The target is a bacterial DUF4194 domain-containing protein.

Target sequence: MEFINPNIAVYAKAAVKLLQGPVFEDQKELWEEINKYHVELTRYFEKIAVNVIIDNRDGYAYLKQIELDDSGLTIGLIRRIPLSYDLTLVCVLLREWLLEFESNDVETTNLYITVKQFRDRLEMFFKEKTNELKFIKELNKHLDACEKMGFLKIVNKQSSNSDDDLYEVKRIIKARITNDELTRFKQLLEDELKSV

Starting binder sequence: MRPLYFYWGDGGFLMVRKDKDSDTFTVTFTDSNGNEKTETMDEEELEDFVKDYFKKELGYDSDEDEEELEEILKDLRETVKRLKR

The two are predicted to dock like this:
């Protein structure tokens, strides 16, 4: 590809798309461009304290801030978005569902869930003995937030019944919810459910 | 009771629990070196700590961020009231 301005790098489109959010392997042209120019993209972003993370097995790529010193200082170009308790719960359950799905020799396919399937799983998890009814009623807001963050992709939206909405669970969620965090949050949930 | 909880997706988190027999709160969090720390503080110290933590660790330092940070602090105050019950 040739640009009108010869000073624009051939990987400029890939760099801009990574700045806009994660890139997935089903975006075939963009994915091939990122892999082709991985070295150049890495060198470019390192100059502004950003790492390019590519996971070819799970088919995603994203940008991560490099800490400038031991105090954890970053330039702030790629903003960390905090997950609340409710969003973390959703992400943890999605991550666990994804791992369960992958253990069944279906690693070459994607996990698709309806809102109803996820709601049913949440209701079984809470066993309706807790005051979590507000969380369940707000589930669509949480799932929408997960889609905006790249953890879910809406595949089919049903105008008459949102419970039939179909989402693909993106494997990048395993990069956001680390094993240490999964362990910590599960203990927090267990303690919370036992407290009364 | 649910604690106040935030997770950054890179192993960083902040959690606030009410201490059972005192007017204090236990804050567990990831410091700037990535290490887990625990500190005890009163309600006034807690608000200052959370504000400084979001500014320092999450870059909440613009005018637009200040409005969002104020909403986060309002949620903190409501959570503190709930935890004190």
């Amino acid at each position: 590809m040739e640009f009108i301005n010869p000073n624009i790098a051939v990987y400029a489109k890939a760099a801009v798309k990574l700045l806009q959010g994660p890139v997935f392997e089903d975006q075939k042209e963009l994915w091939e461009e990122i892999n082709k120019y991985h070295v150049e993209l890495t060198r470019y972003f390192e100059k502004i304290a950003v790492n390019v993370i590519i996971d070819n097995r799970d088919g995603y790529a994203y940008l991560k801030q490099i800490e400038l010193d031991d105090s954890g200082l970053t330039i702030g170009l790629i903003r960390r978005i905090p997950l609340s308790y409710d969003l973390t719960l959703v992400c943890v359950l999605l991550r666990e569902w994804l791992l369960e799905f992958e253990s069944n020799d279906v690693e070459t396919t994607n996990l698709y869930i309806t809102v109803k399937q996820f709601r049913d799983r949440l209701e079984m998890f809470f066993k309706e003995k807790t005051n979590e009814l507000k969380f369940i009623k707000e589930l669509n807001k949480h799932l929408d937030a997960c889609e905006k963050m790249g953890f879910l992709k809406i595949v089919n939206k049903q105008s008459s019944n949102s419970d039939d909405d179909l989402y693909e669970v993106k494997r990048i969620i395993k990069a956001r919810i680390t094993n240490d965090e999964l362990t910590r949050f599960k203990q927090l949930l267990e303690d919370e459910l036992k407290s009364v | 009771m649910r604690p106040l909880y935030f997770y950054w997706g890179d192993g960083g988190f902040l959690m606030v629990r009410k201490d059972k027999d005192s007017d204090t709160f236990t804050v567990t969090f990831t410091d700037s070196n990535g290490n887990e720390k625990t500190e005890t503080m009163d309600e006034e110290e807690l608000e200052d700590f959370v504000k400084d933590y979001f500014k320092k660790e999450l870059g909440y330092d613009s005018d637009e961020d200040e409005e969002e940070l104020e909403e986060i602090l309002k949620d903190l105050r409501e959570t503190v009231k709930r935890l004190k019950r």

Every structure and binding outcome described here was computed, not measured.

Round 1 introduced F6V, F13T and S32N into the starting binder, the first baseline. Binder F6, on strand 1, had rested against target P82 and S84, F13 on strand 2 against target R184, and loop residue S32 had shared a backbone hydrogen bond with target G72. The variant ranked far worse. It could not be placed reliably on the target, possibly because two broad rings had given way to short side chains.

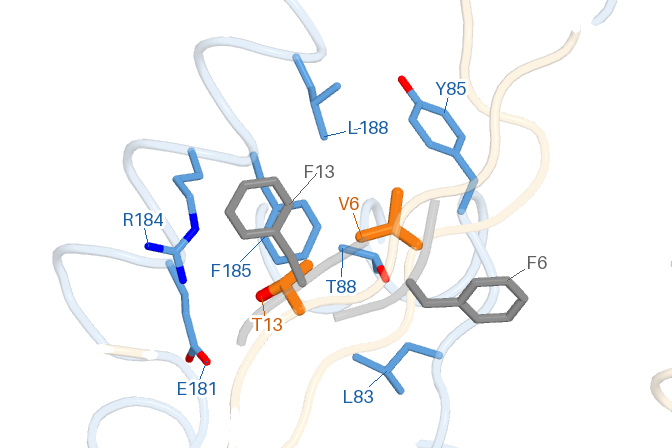
F6V and F13T near target L83, Y85, R184 and F185, with old side chains in gray, new ones in orange and target residues in blue. Throughout, dashed lines are the polar contacts of just the one model drawn; the discussion ignores those that don't recur across predictions.

Round 2 made the single mutation Y60P, replacing a loop tyrosine that lay against target R79. Predicted affinity increased, and this became the baseline. The proline made no lasting target contact, and binder R2 stopped packing against target E192. These losses do not explain the gain.

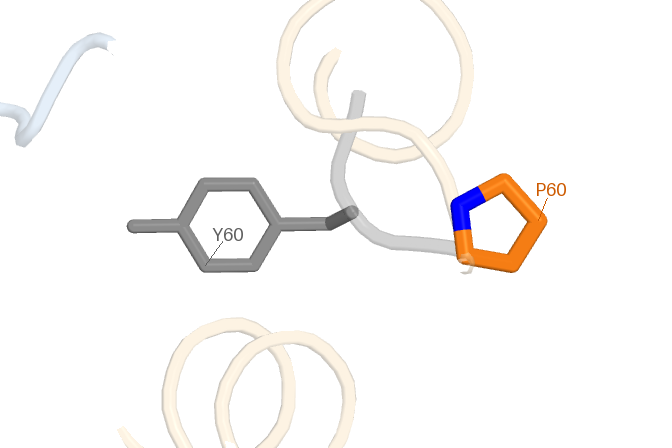
Y60P, with the old binder laid onto the new pose and no target residue near enough to draw.

Round 3 combined K37V, F54L and E67D. Of the original residues, only F54 on helix 1 had consistently touched the target, at P82. The set was predicted to weaken binding and was dropped. None of the replacements held a target contact, although binder Y7 gained one with target L83. Leucine may have been too short to reach the proline ring.

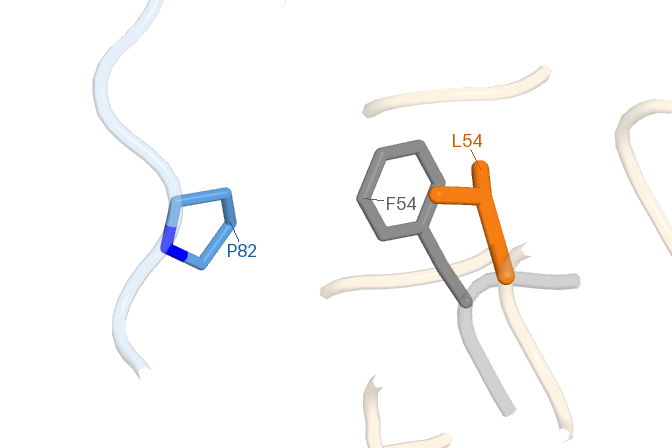
F54L beside target P82.

In round 4, M1S, F6V and N33H altered a backbone hydrogen-bond partner of target S195, the ring over target P82 and S84, and a loop residue touching target S71, respectively. Predicted affinity decreased sharply. No dependable complex emerged, as in round 1. The shared F6V is the natural suspect, though it was never tested alone.

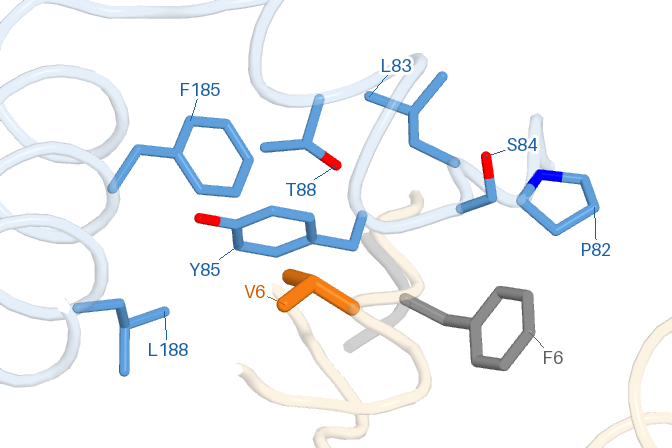
F6V with target P82, L83, S84 and Y85.

Round 5 brought Y5F, Y7V and E57Q. The two binder tyrosines had paired their backbones with target Y85 and L83. Y5 also lay among target Y85, T88, F185 and L188 and hydrogen-bonded to target E181, while Y7 touched target I177 and E181 and bonded to the backbone of target R176. Binder E57 had formed a salt bridge with target R80.

The variant was expected to be a weaker binder and was not kept. In its shifted pose, binder F5 lost steady contact, V7 only grazed target L83, and Q57 made a backbone hydrogen bond with target R80. Binder F6 moved onto target Y85, T88 and F185, suggesting that the tyrosines had helped hold the strand in register.

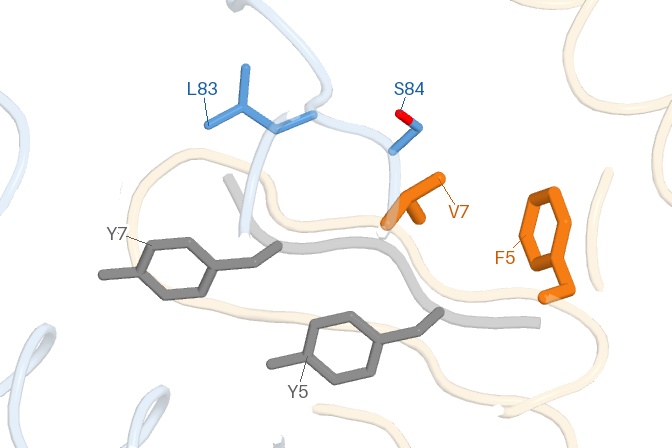
Y7V and Y5F near target L83 and S84, with the old binder laid onto the new pose.

Round 6 tried M1P, W8L and P60A. Binder M1 had made a backbone hydrogen bond with target S195, W8 had covered target R80 and P82, and P60 had no regular partner. The combination ranked better, and all three mutations were carried forward. Binder P1 brushed target E192 and S195, L8 retained target P82, and A60 stayed off the interface. Binder Y5 and Y7 gained packing against target R184 and L83, respectively, so removing the bulky tryptophan may have let the strand settle.

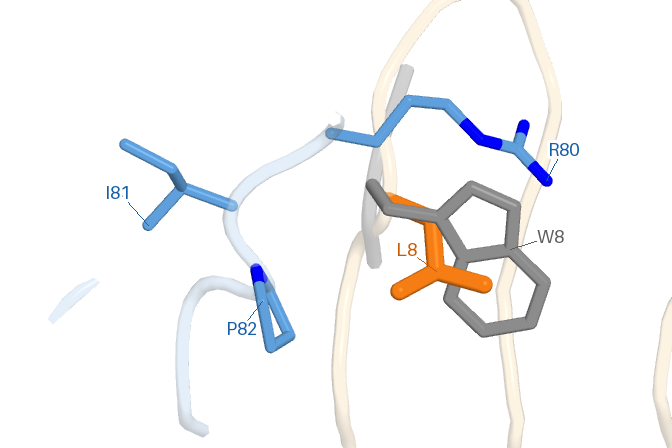
W8L alongside target R80, I81 and P82.

The mutations in round 7 were F6I, T30R and L58M. Binder F6 and L58 had both touched target P82, with F6 also reaching target S84, while T30 had no stable contact. Together they were predicted to be damaging, and the baseline stood. Binder I6 kept only target P82, which M58 now met just lightly and F54 no longer packed against. Binder R30 came near target R184. Looser packing and repulsion between the arginines could each have contributed.

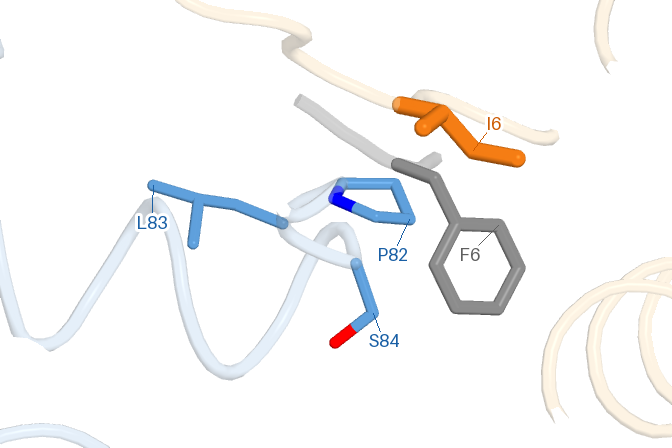
F6I next to target P82, L83 and S84.

Round 8 applied P3V, L8S and G9P around strand 1. Binder P3 had sat against target Y85 and L188, L8 against target P82, and G9 had skimmed target R80. The set was predicted to strengthen binding and became the baseline.

Binder V3 kept both partners and added target E192, while S8 made only glancing contacts. Binder P9 settled onto target L83 and R176, and the neighboring D10 gained packing with target K64 and a salt bridge with target R176. Binder P1 reached target Y85, whereas R2 lost that contact and its salt bridge with target D86. Proline may have stiffened the loop in a shape that presented the aspartate to this basic patch, although the three effects were not separated.

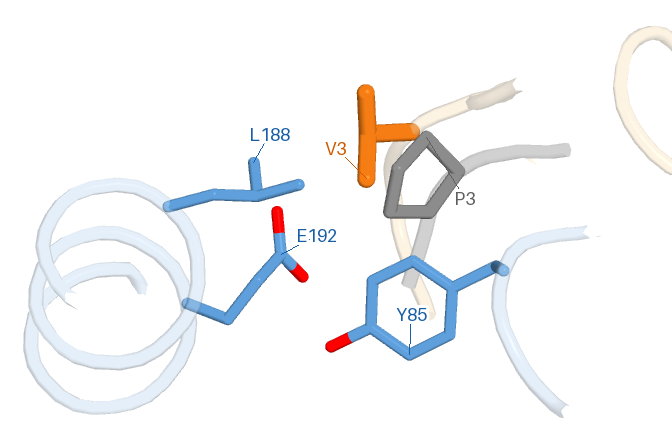
P3V among target Y85, L188 and E192.

Round 9 introduced P1D, F13I and F54R, at positions that had touched target Y85, R184 and P82, respectively. The result was expected to be a much weaker binder. No trustworthy pose was found. Placing charges at two nonpolar contacts was a plausible cause, as was losing the aromatic face beside the target arginine.

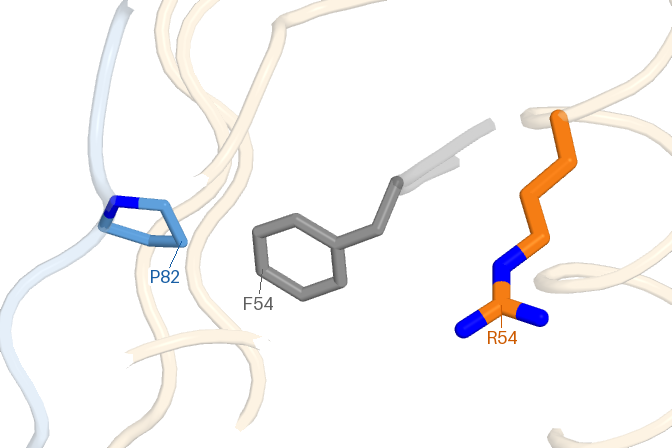
F54R near target P82, with the variant laid onto the earlier design's pose.

Round 10 paired two reversions, V3P and P9G, with L58M. Binder V3 had contacted target Y85, L188 and E192, P9 had met target L83 and R176, and L58 had grazed target R80 and P82. This design ranked far below the baseline. Binder P3 held only target L188 and G9 scarcely reached target R176. Binder M58 packed against target P82 and R2 recovered its bridge to target D86, but these gains apparently could not offset looser packing at both ends of strand 1.

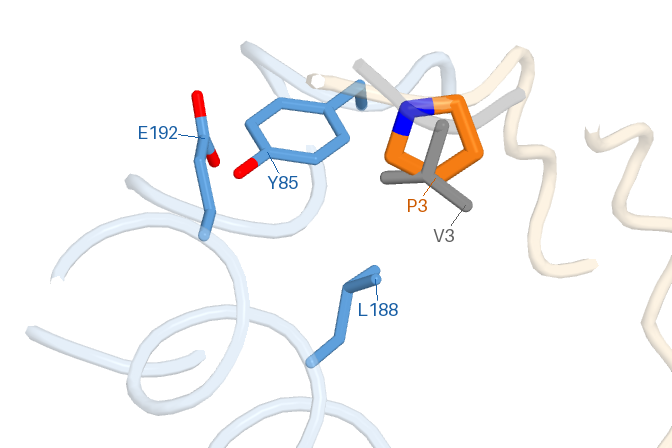
V3P among target Y85, L188 and E192.

Round 11 tested G12I alone, at a strand 2 glycine with no persistent target contact. It was predicted to be severely damaging, and the binder had no reliable placement. The position may lack room for a branched side chain, or may need backbone angles that glycine adopts more easily.

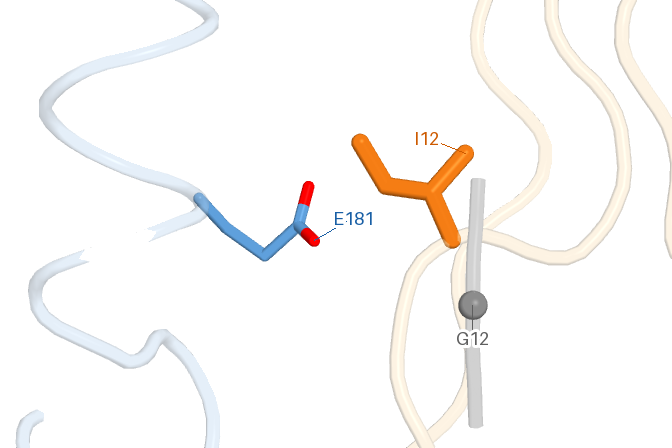
G12I near target E181.

Round 12 combined F6R, Y7F and A60I. Binder F6 had covered target P82 and S84, Y7 had hydrogen-bonded to the backbone at target L83 and R176, and A60 had stood clear. Predicted affinity decreased greatly. With no credible pose to inspect, the likely costs were a charge on a nonpolar contact and the missing tyrosine hydroxyl.

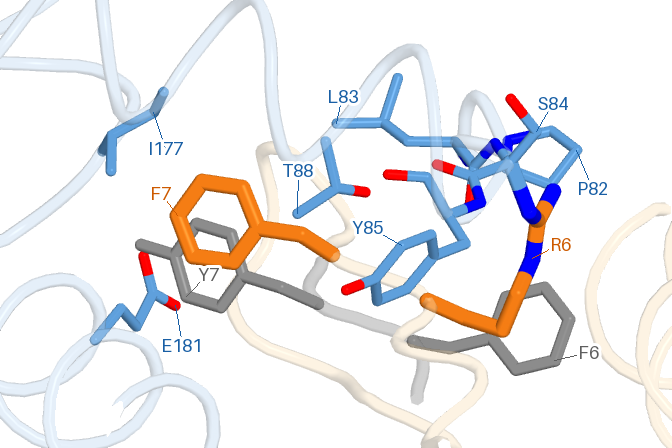
Y7F and F6R with target P82, L83, S84, I177 and E181.

In round 13 the mutations were R2H, S8D and F13E. Binder R2 had made a backbone hydrogen bond with target E192, S8 had brushed target R80 through P82, and F13 had leaned on target R184. The variant ranked far worse. Binder H2 lost contact, although D8 formed a salt bridge with target R80 and E13 hydrogen-bonded to the backbone of target T183 through F185. The pose shifted, separating binder V3 from target Y85 and E192 and breaking the bond from binder Y5 to target E181. The new polar contacts seem to have come at the expense of the strand's fit.

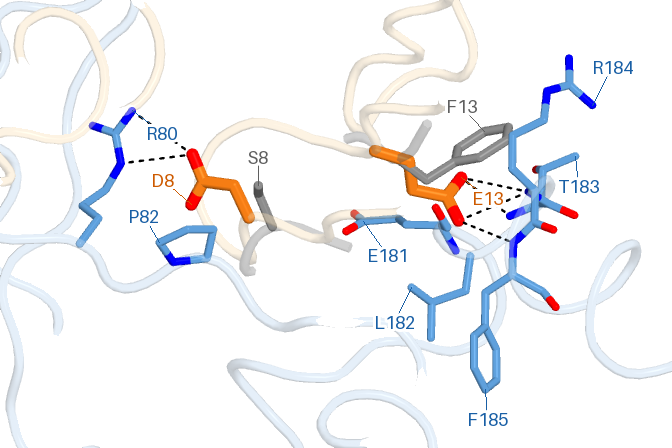
F13E and S8D near target R80, T183, R184 and F185.

Round 14 made F6D, P9A and D10P, replacing the ring on target P82 and S84, the proline on target L83 and R176, and the aspartate beside target K64 and R176. The set was predicted to weaken binding substantially. No convincing complex was modelled, perhaps because nonpolar packing, loop shape and a salt bridge were disturbed at once.

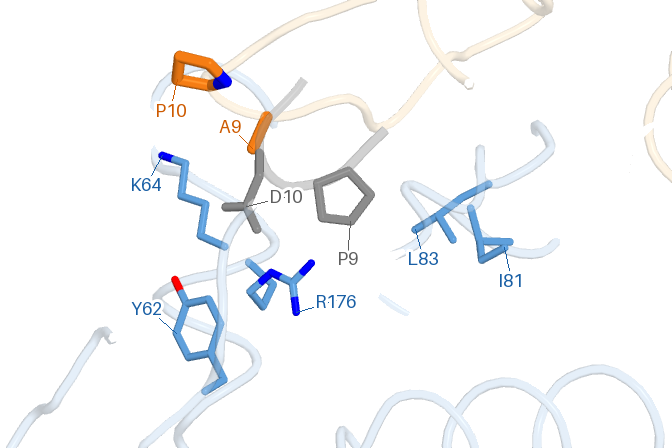
D10P and P9A near target K64, L83 and R176, with the variant laid onto the earlier design's pose.

Round 15 changed only the binder proline resting on target L83 and R176, through P9F. Predicted affinity fell steeply. Binder F9 made a backbone hydrogen bond with target R176, but the pose moved, and binder F6 replaced Y5 as the backbone partner of target Y85. A compact, rigid residue here probably helped preserve the strand's register.

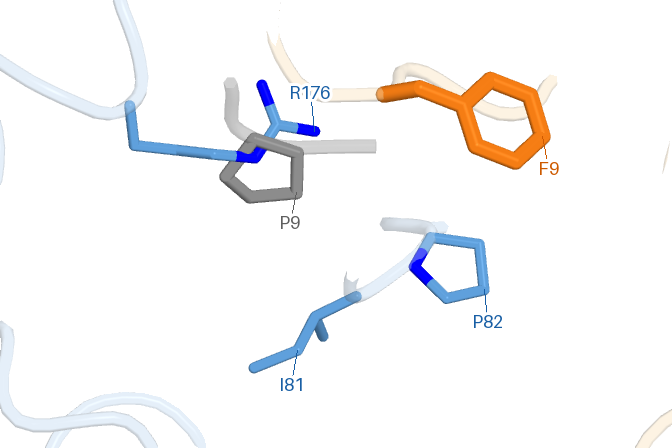
P9F with target I81, P82 and R176, with the old binder laid onto the new pose.

Round 16 tried F6Y, R17N and E64R. Binder F6 had lain on target P82 and S84, R17 had formed salt bridges with target D191 and E192, and E64 had just reached target R79. The design was expected to bind far more weakly. Binder Y6 kept the ring's contacts and added target L83, but N17 and R64 held none, and binder P1 and V3 left target Y85. The lost salt bridges offered a likely reason, though a cost from the added hydroxyl could not be excluded.

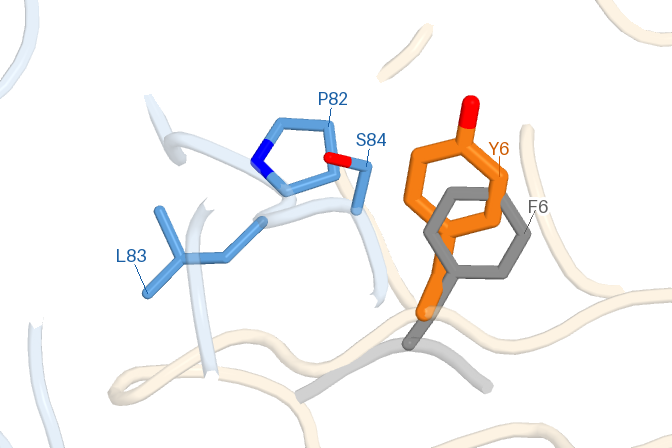
F6Y beside target P82, L83 and S84.

Round 17 grouped F6I with K20P and K56E. Neither binder lysine had steadily touched the target, whereas F6 had spanned target P82 and S84. The variant ranked much worse. Binder I6 again reached only target P82, while V3 lost target E192 and D10 lost target K64. Isoleucine probably covered this surface poorly, and the other mutations may have affected the binder's fold.

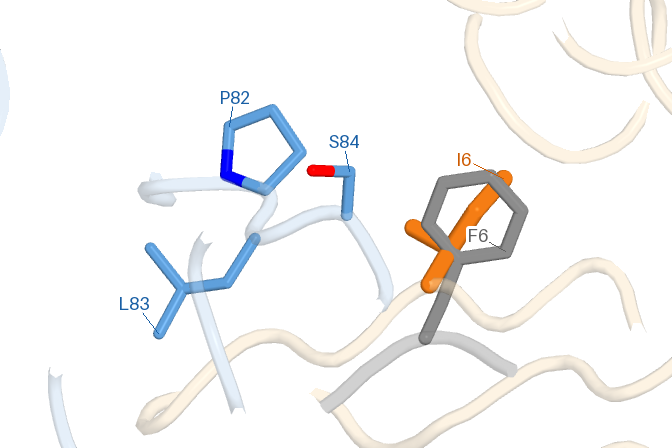
F6I with target P82, L83 and S84.

The best design overall came from round 8. It carried M1P, P3V, W8S, G9P and Y60A relative to the start, and ranked far better than that design.

Final binder sequence: PRVLYFYSPDGGFLMVRKDKDSDTFTVTFTDSNGNEKTETMDEEELEDFVKDYFKKELGADSDEDEEELEEILKDLRETVKRLKR

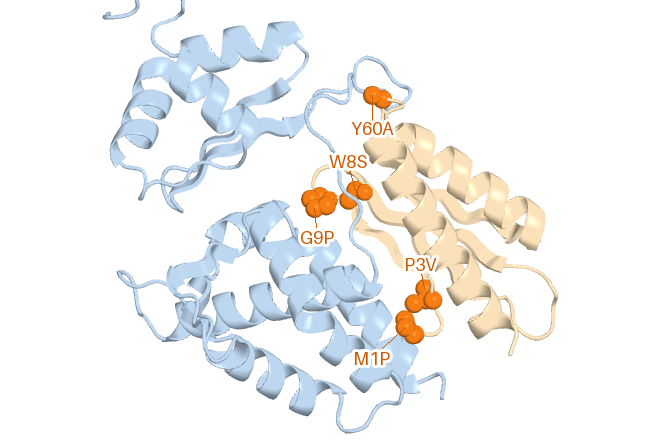
The final complex, with the target in pale blue, the binder in pale orange and side chains that differ from the start as orange spheres.

The predictions favor a binder strand whose backbone pairs with target L83 and Y85. Tyrosines at binder positions 5 and 7 carry this interface, combining helix packing with hydrogen bonds to target E181 and the backbone of target R176. Phenylalanines at binder positions 6 and 54 suit target P82, and another at 13 suits target R184, though these preferences rest on combined mutations. Around the strand, the favored pattern is valine at 3 against target Y85 and L188, a small neutral residue at 8, and proline at 9 against target L83 and R176. At the edges, binder D10 and D65 complement target R176 and R79, and binder R17 complements target D191 and E192.

Single mutations argue against phenylalanine at 9 and isoleucine in place of glycine at 12, and suggest that tyrosine at 60 is dispensable. More broadly, the predictions disfavor replacing the aromatic residues at 5, 6, 7, 13 and 54 with smaller or charged ones, or gaining polar contacts at the price of moving the paired strand.